Biochemist: The target is a DUF2383 domain-containing protein from a Gammaproteobacteria bacterium: MNKRIETEIKEVSNLIDINNDACEFYKKAEEKVEDQHLRSEFVGLRQLHSNVVTKLQSEIASRNVKPEDIQPSETVAGKANRYFGELMAAITPDTDARFISRLEEAEDRCLHSMEEVVKNQDISSELKTVLMNQYDELKKSHDHMRTLKKIRAA

The starting design is a 72-residue minibinder: SSSPNDTPEEREFKRRLAAELSEELDEYDELTSPFKRRVKNGEASEEEIKAAKAEVERFKKYAERMIKIIDS

The predicted pose of the binder on its target:
């Protein structure tokens, strides 16, 4: 197998996992947050990350990939962030603020992992163009959550 | 994910460490579930909540150290 193709499969598979972790965290936060407007915002942000996952899966599907390369798998870092976020939200007076803070960290992780691949990994220019478009979408999500965090902190 | 320069032995160690941490997180979630319910029902004291927050922070720091090794 071409080493560049192996790198592409590995890196995109990792990006799929990271963005799926964010989807699962948003899904849990939607169930637990008290503010209905905030819940509506989380639904939209979850959908954005779900669309990123779908696009990434579509992008590597033509490569000779194994099911485990495409199928999302929870990362231990994402699991930790979700568990600590859920627990702190459950035992802290401003539950919604705690979810916002933890989801902002999840957004940082998604944005920075995509940036790292685009800037530092040996991937085809065609894939790089796709990932740069996805980076732009992730930045919108990241900036939106950061705004929600700032509004809530005020 | 593992470094591309990892030996097969290092990859297996990081994989095992990640599996162990994932199990510890599941156990932690299970152990704290009754306490979360007591807090929701107003049955936990302020002192119990403060102690729980301190314990969460200690476990979070431990988990962060392990994740740095796993992702190195």

How does it sit?

Structural biologist: Two binder helices lie against a mostly helical stretch of the target, from Val76 to Ile91. The first covers target Tyr83 and Leu87 and makes polar contacts with Lys79, while the second gathers around target Phe84. Every structure and binding effect here is computed, not measured.

Biochemist: Step one combines p.Val39Ile and p.Ile70Tyr. Binder Val39 rests on target Ile91, and Ile70 grazes Val76. Should this bind worse than the reference, our best design so far?

Structural biologist: Yes, it is predicted to bind worse. No reliable pose emerges, so the cause is unclear.

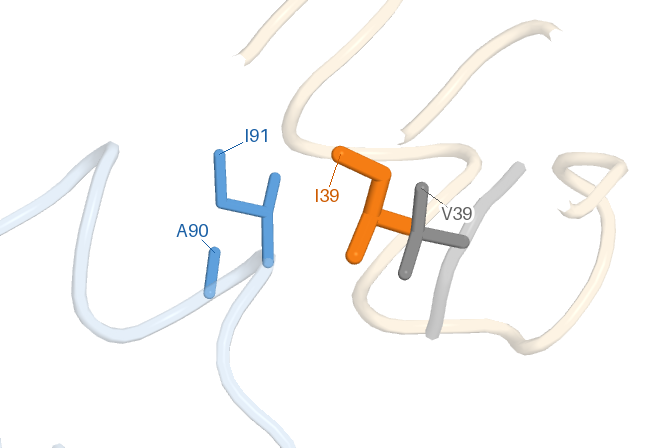
The p.Val39Ile site beside target Ala90 and Ile91, with the old side chain gray, the new one orange and target residues blue. Here and below, any dashes link polar atoms that lie close in one sampled model; the text follows the consensus of the predictions, so the two can differ.

Biochemist: Leu21, in the first helix, touches target Val76. Is binding diminished by p.Leu21Ala?

Structural biologist: Yes, predicted binding is diminished. The pose is uncertain, but alanine may be too short to cover that valine.

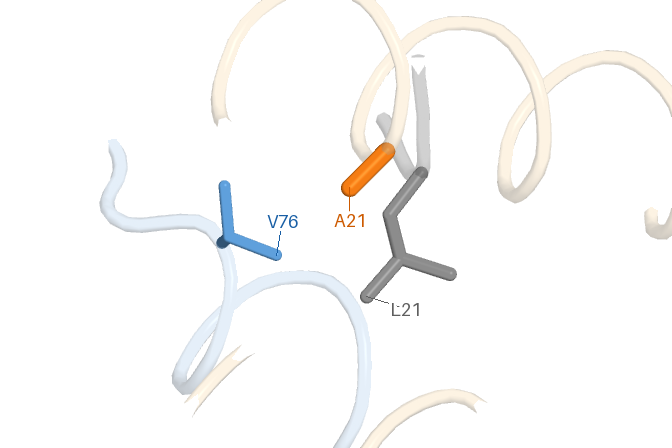
The p.Leu21Ala site with target Val76.

Biochemist: Phe35 meets target Ile91, and Ala63 meets Phe84. Do p.Phe35Tyr and p.Ala63Leu together do anything?

Structural biologist: Yes, they weaken predicted binding. Without a dependable pose, I can't single out the added hydroxyl or the extra bulk.

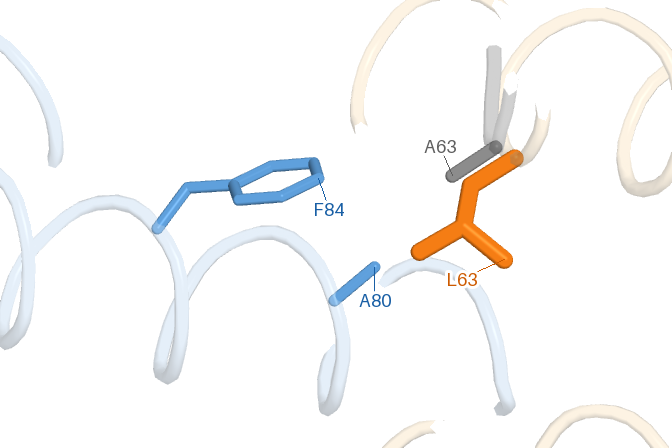
The p.Ala63Leu site near target Ala80 and Phe84.

Biochemist: Leu25 nestles among target Lys79, Ala80, Tyr83 and Phe84. Lys60 touches Phe84, near the similarly charged Arg102. Is p.Leu25Trp with p.Lys60Glu a downgrade?

Structural biologist: No, essentially a lateral move in the model. Trp25 keeps the same neighbors and Glu60 forms a salt bridge with Arg102, but binder Ser2 and Leu21 lose their contacts. Gains and losses may cancel, and the reference stays.

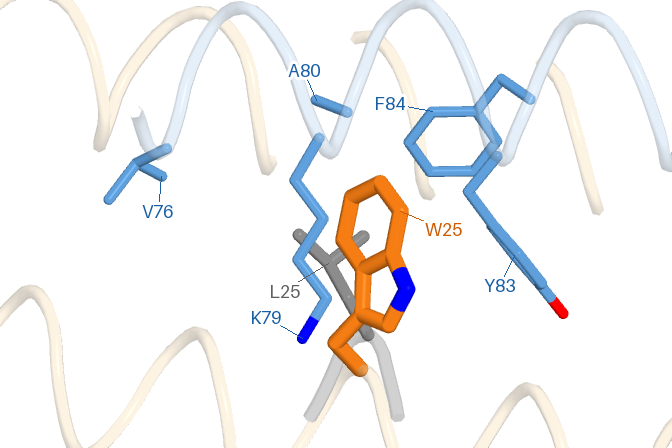
The p.Leu25Trp site among target Val76, Lys79, Ala80, Tyr83 and Phe84.

Biochemist: Asp29, in the first helix, lies against target Tyr83. Should p.Asp29Phe be avoided?

Structural biologist: No, it greatly boosts predicted binding and becomes the reference. Phe29 spreads across Tyr83, Glu86 and Leu87. The ring probably buries nonpolar surface while removing a negative charge near Glu86.

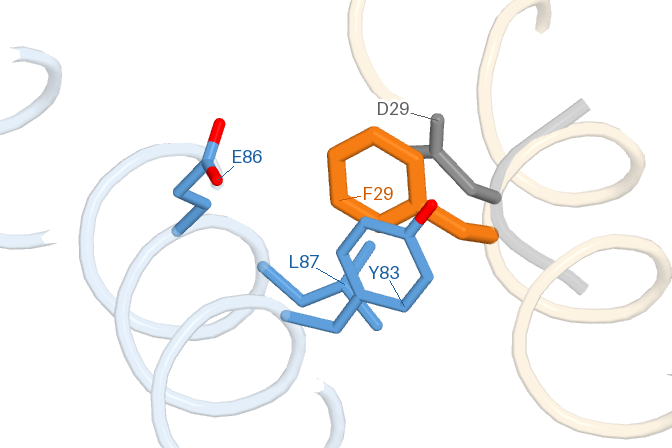
The p.Asp29Phe site with target Tyr83, Glu86 and Leu87.

Biochemist: With Leu25 in its niche and Phe29 on that patch, should p.Leu25Trp plus p.Phe29Tyr bind worse?

Structural biologist: Yes, far worse by prediction, with no trustworthy pose. Tryptophan was tolerated in another background, so the hydroxyl or crowding between the rings could be responsible.

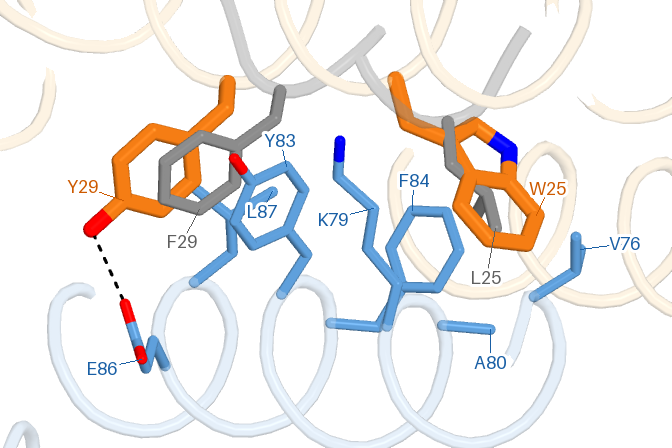
The p.Leu25Trp and p.Phe29Tyr sites along target Lys79, Tyr83, Phe84, Glu86 and Leu87.

Biochemist: Now p.Phe29Tyr comes with p.Ile67Thr, where the second helix touches target Ala77. Is binding diminished?

Structural biologist: Yes, the model has it diminished. Tyr29 hydrogen-bonds to Glu86 but leaves Leu87, while Thr67 stays on Ala77. Lost nonpolar packing may outweigh the new bond, though either mutation could contribute.

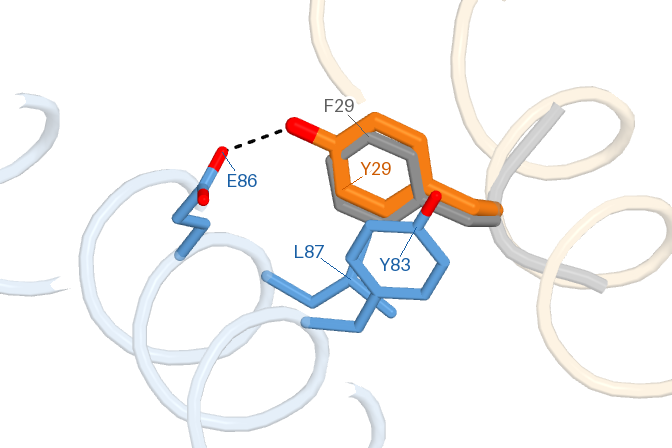
The p.Phe29Tyr site with target Tyr83, Glu86 and Leu87.

Biochemist: Val56, in the second helix, now contacts target Phe84 and Met88. Does p.Val56Thr do anything?

Structural biologist: Not really, it's predicted to be neutral, and valine stays. Threonine keeps the same partners, presumably because its shape is so similar.

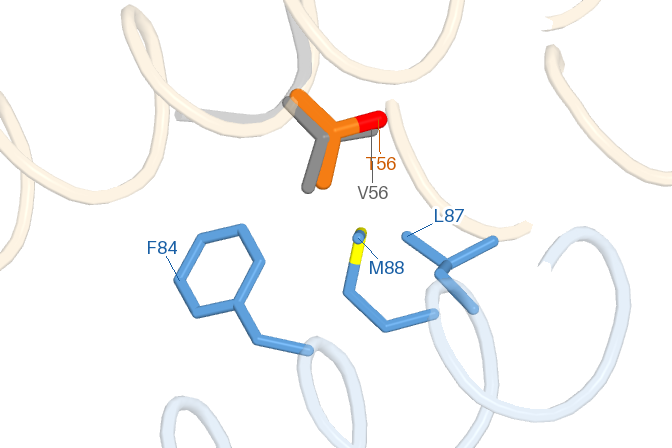
The p.Val56Thr site near target Phe84, Leu87 and Met88.

Biochemist: Nearby, Phe59 leans on target Phe84. Is p.Phe59Leu a downgrade?

Structural biologist: Yes, a predicted downgrade. Leucine still reaches Phe84, so the contacts don't explain it. The ring might fit better or brace the binder's own helices.

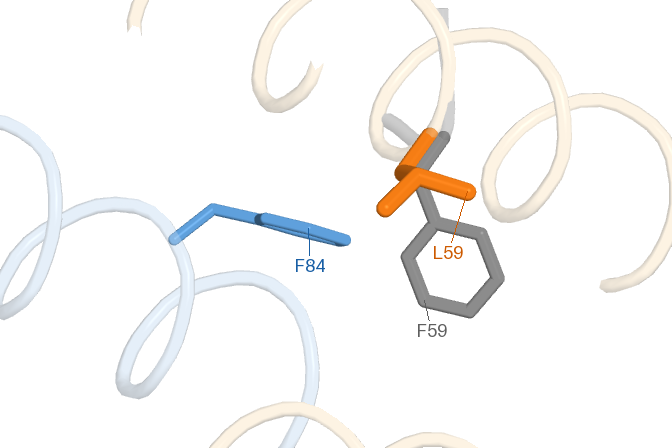
The p.Phe59Leu site with target Phe84.

Biochemist: Ser22 hydrogen-bonds to target Lys79, beside Leu25's niche. Should p.Ser22Glu with p.Leu25Gln be avoided?

Structural biologist: Yes, expected binding drops sharply, and the placement is unreliable. A polar amide may suit that largely nonpolar niche poorly, but the glutamate's effect isn't separable.

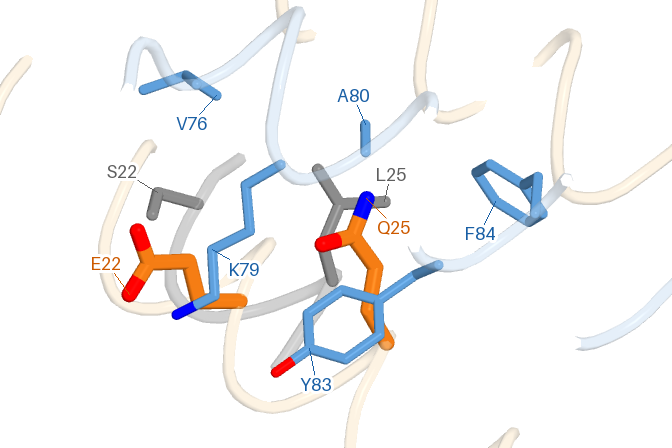
The p.Leu25Gln and p.Ser22Glu sites near target Lys79, Ala80, Tyr83 and Phe84.

Biochemist: Leu21 covers target Val76, and Lys60 sits between Phe84 and Arg102. Should p.Leu21Glu plus p.Lys60Ile bind worse?

Structural biologist: Yes, much worse in the prediction, with no convincing pose. Losing leucine's nonpolar cover would fit the alanine result, although Ile60 may also matter.

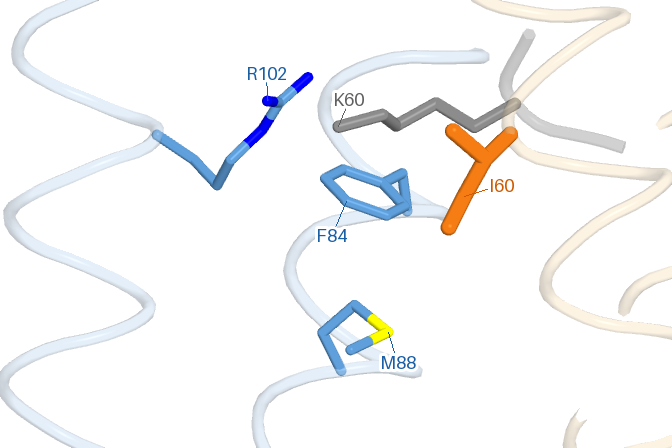
The p.Lys60Ile site near target Phe84, Met88 and Arg102.

Biochemist: Asp26, in the first helix, forms a salt bridge with target Lys79 and a hydrogen bond with Tyr83. Is binding diminished by p.Asp26Gln?

Structural biologist: Yes, predicted binding is greatly diminished. The pose is unresolved, but a neutral amide cannot supply that salt bridge.

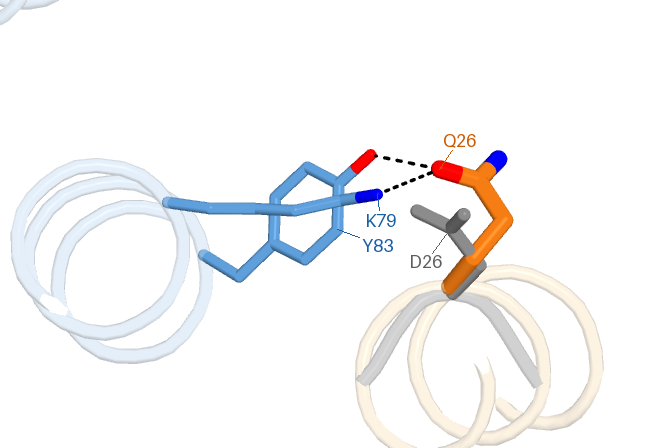
The p.Asp26Gln site with target Lys79 and Tyr83.

Biochemist: Does p.Asp26Ser, at the same spot, do anything?

Structural biologist: Yes, it severely weakens modelled binding. Serine hydrogen-bonds to Lys79, and binder Ser22 adds a backbone hydrogen bond there, but the charge pairing and the Tyr83 bond are gone. Neutral bonds seem a poor substitute.

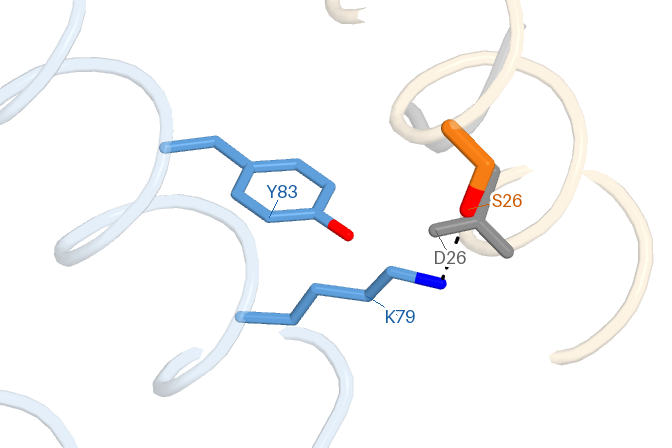
The p.Asp26Ser site with target Lys79 and Tyr83.

Biochemist: And is p.Asp26Val a downgrade?

Structural biologist: Yes, a large predicted downgrade, without a credible pose. These replacements differ in size and polarity, yet all lack the carboxylate, which is probably what counts.

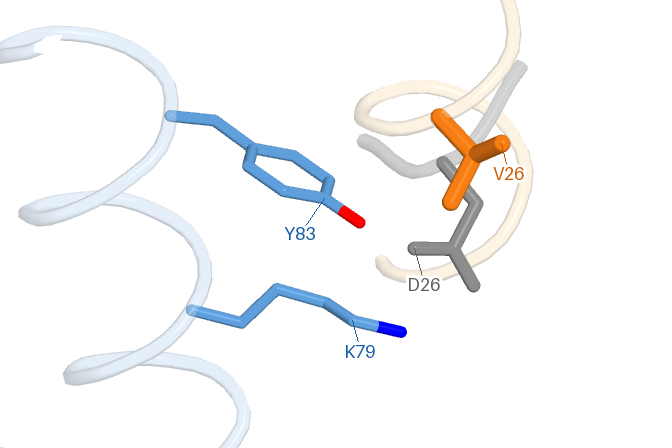
The p.Asp26Val site with target Lys79 and Tyr83.

Biochemist: Phe29 spans target Tyr83, Glu86 and Leu87, while Lys53, in the second helix, lies along Met88, Ile91 and Thr92. Should p.Phe29Glu with p.Lys53Gln be avoided?

Structural biologist: Yes, computed binding falls steeply. Glu29 retains only Tyr83, while Gln53 leaves Thr92 and hydrogen-bonds to Ile91's backbone. I suspect the acid at 29, since it recalls the starting aspartate, but the mutations come together.

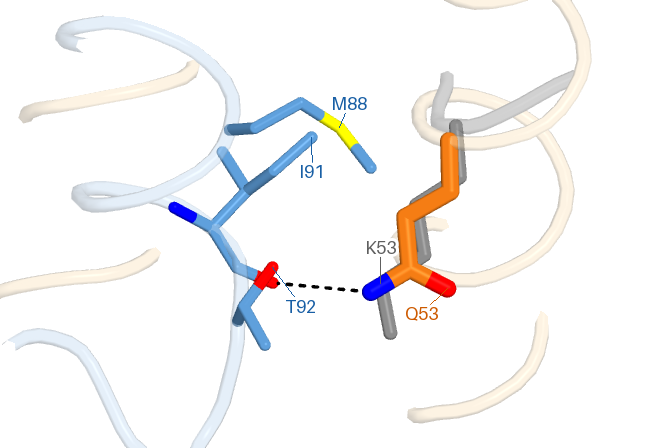
The p.Lys53Gln site with target Met88, Ile91 and Thr92.

Biochemist: Take Lys53 again, and Ile67 on target Ala77. Should p.Lys53His plus p.Ile67Lys bind worse?

Structural biologist: Yes, it is expected to bind far worse, and no pose is secure. Histidine lacks lysine's flexible reach, and Lys67 brings charge to a nonpolar contact. Either might hurt.

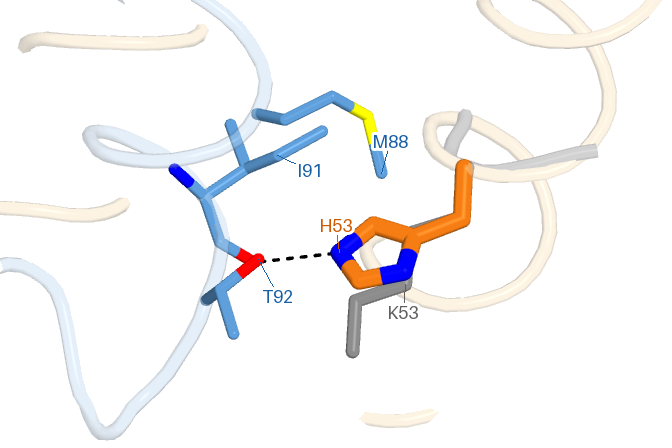
The p.Lys53His site with target Met88, Ile91 and Thr92.

Biochemist: What about p.Leu21Ala with p.Leu25Val, at target Val76 and the adjoining niche? Is binding diminished?

Structural biologist: Yes, heavily, according to the model, which cannot place the binder firmly. Both side chains shrink, plausibly leaving gaps, and Ala21 was already unfavorable alone.

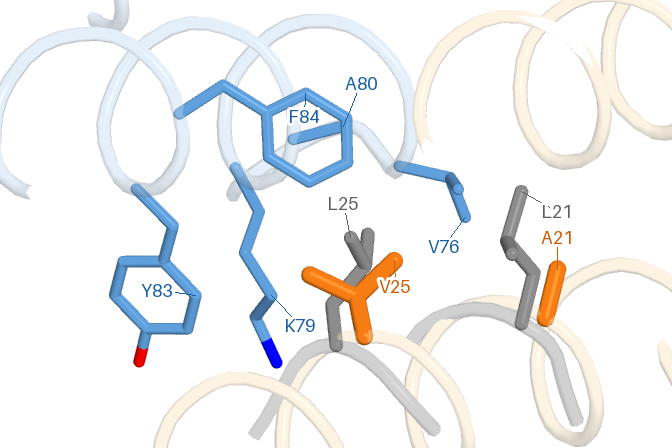
The p.Leu25Val and p.Leu21Ala sites near target Val76, Lys79, Ala80, Tyr83 and Phe84.

Biochemist: Lys36, in the first helix, touches target Leu87 and Ala90, and Lys60 still sits on Phe84 near Arg102. Do p.Lys36Arg and p.Lys60Tyr do anything?

Structural biologist: Yes, they greatly strengthen predicted binding, giving a new reference. Arg36 keeps the same partners. Tyr60 lies against Ala80, Phe84 and Arg102 and hydrogen-bonds to that arginine. Binder Glu57 now reaches Phe84, while Leu25, Phe59 and Ala63 lose touch with it. Replacing a repelling charge with a ring may help, especially as the glutamate variant merely broke even, but neither mutation is tested alone.

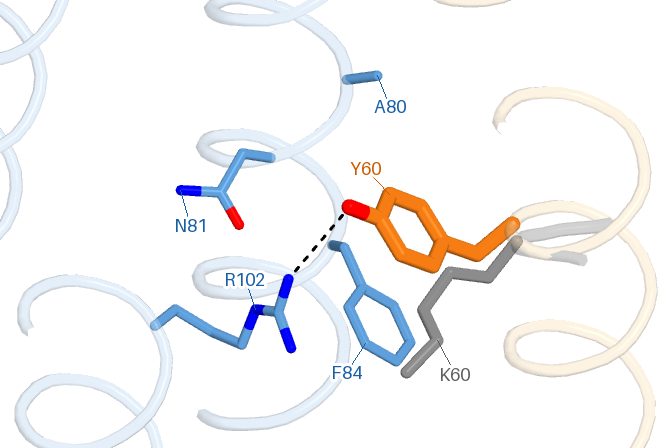
The p.Lys60Tyr site with target Ala80, Asn81, Phe84 and Arg102.

Biochemist: Ser2, in the opening loop, now only brushes target Lys10. Is p.Ser2Ala a downgrade?

Structural biologist: No, predicted binding is about the same, so serine stays. Alanine is equally peripheral, which probably explains it.

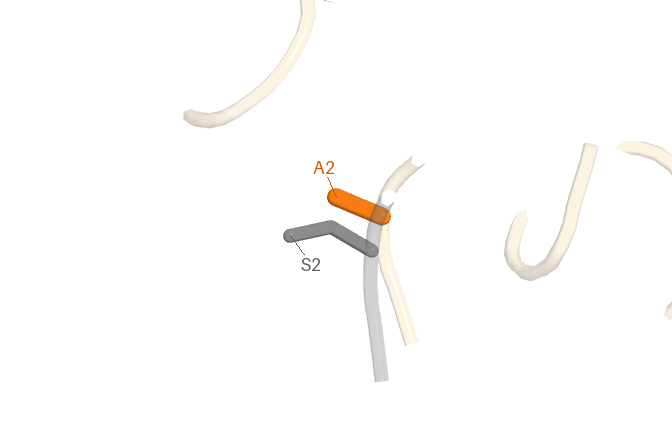
The p.Ser2Ala site, with no target residue close enough to be drawn.

Biochemist: Which design comes out best?

Structural biologist: The one carrying p.Asp29Phe, p.Lys36Arg and p.Lys60Tyr, predicted to bind far better than the start, with a confidently modelled interface: SSSPNDTPEEREFKRRLAAELSEELDEYFELTSPFRRRVKNGEASEEEIKAAKAEVERFYKYAERMIKIIDS

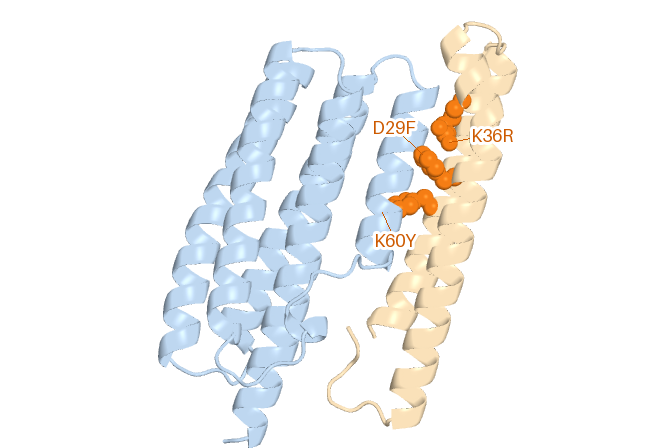
The final complex, with the target pale blue, the binder pale orange and side chains that differ from the start as orange spheres.

Biochemist: So what does this target want?

Structural biologist: The predictions favor broad nonpolar coverage with a well-placed acid. The clearest cases are binder Phe29 over target Tyr83, Glu86 and Leu87, and binder Asp26 paired with target Lys79 and Tyr83. They also favor Tyr60 between target Phe84 and Arg102, together with Arg36. Keep leucine at binder position 21, phenylalanine at 59 and, less certainly, a sizeable hydrophobic residue at 25. Position 56 tolerates threonine, and position 2 alanine. Avoid removing the charge at 26, placing an acid at 29, or making the leucines at 21 and 25 smaller or polar.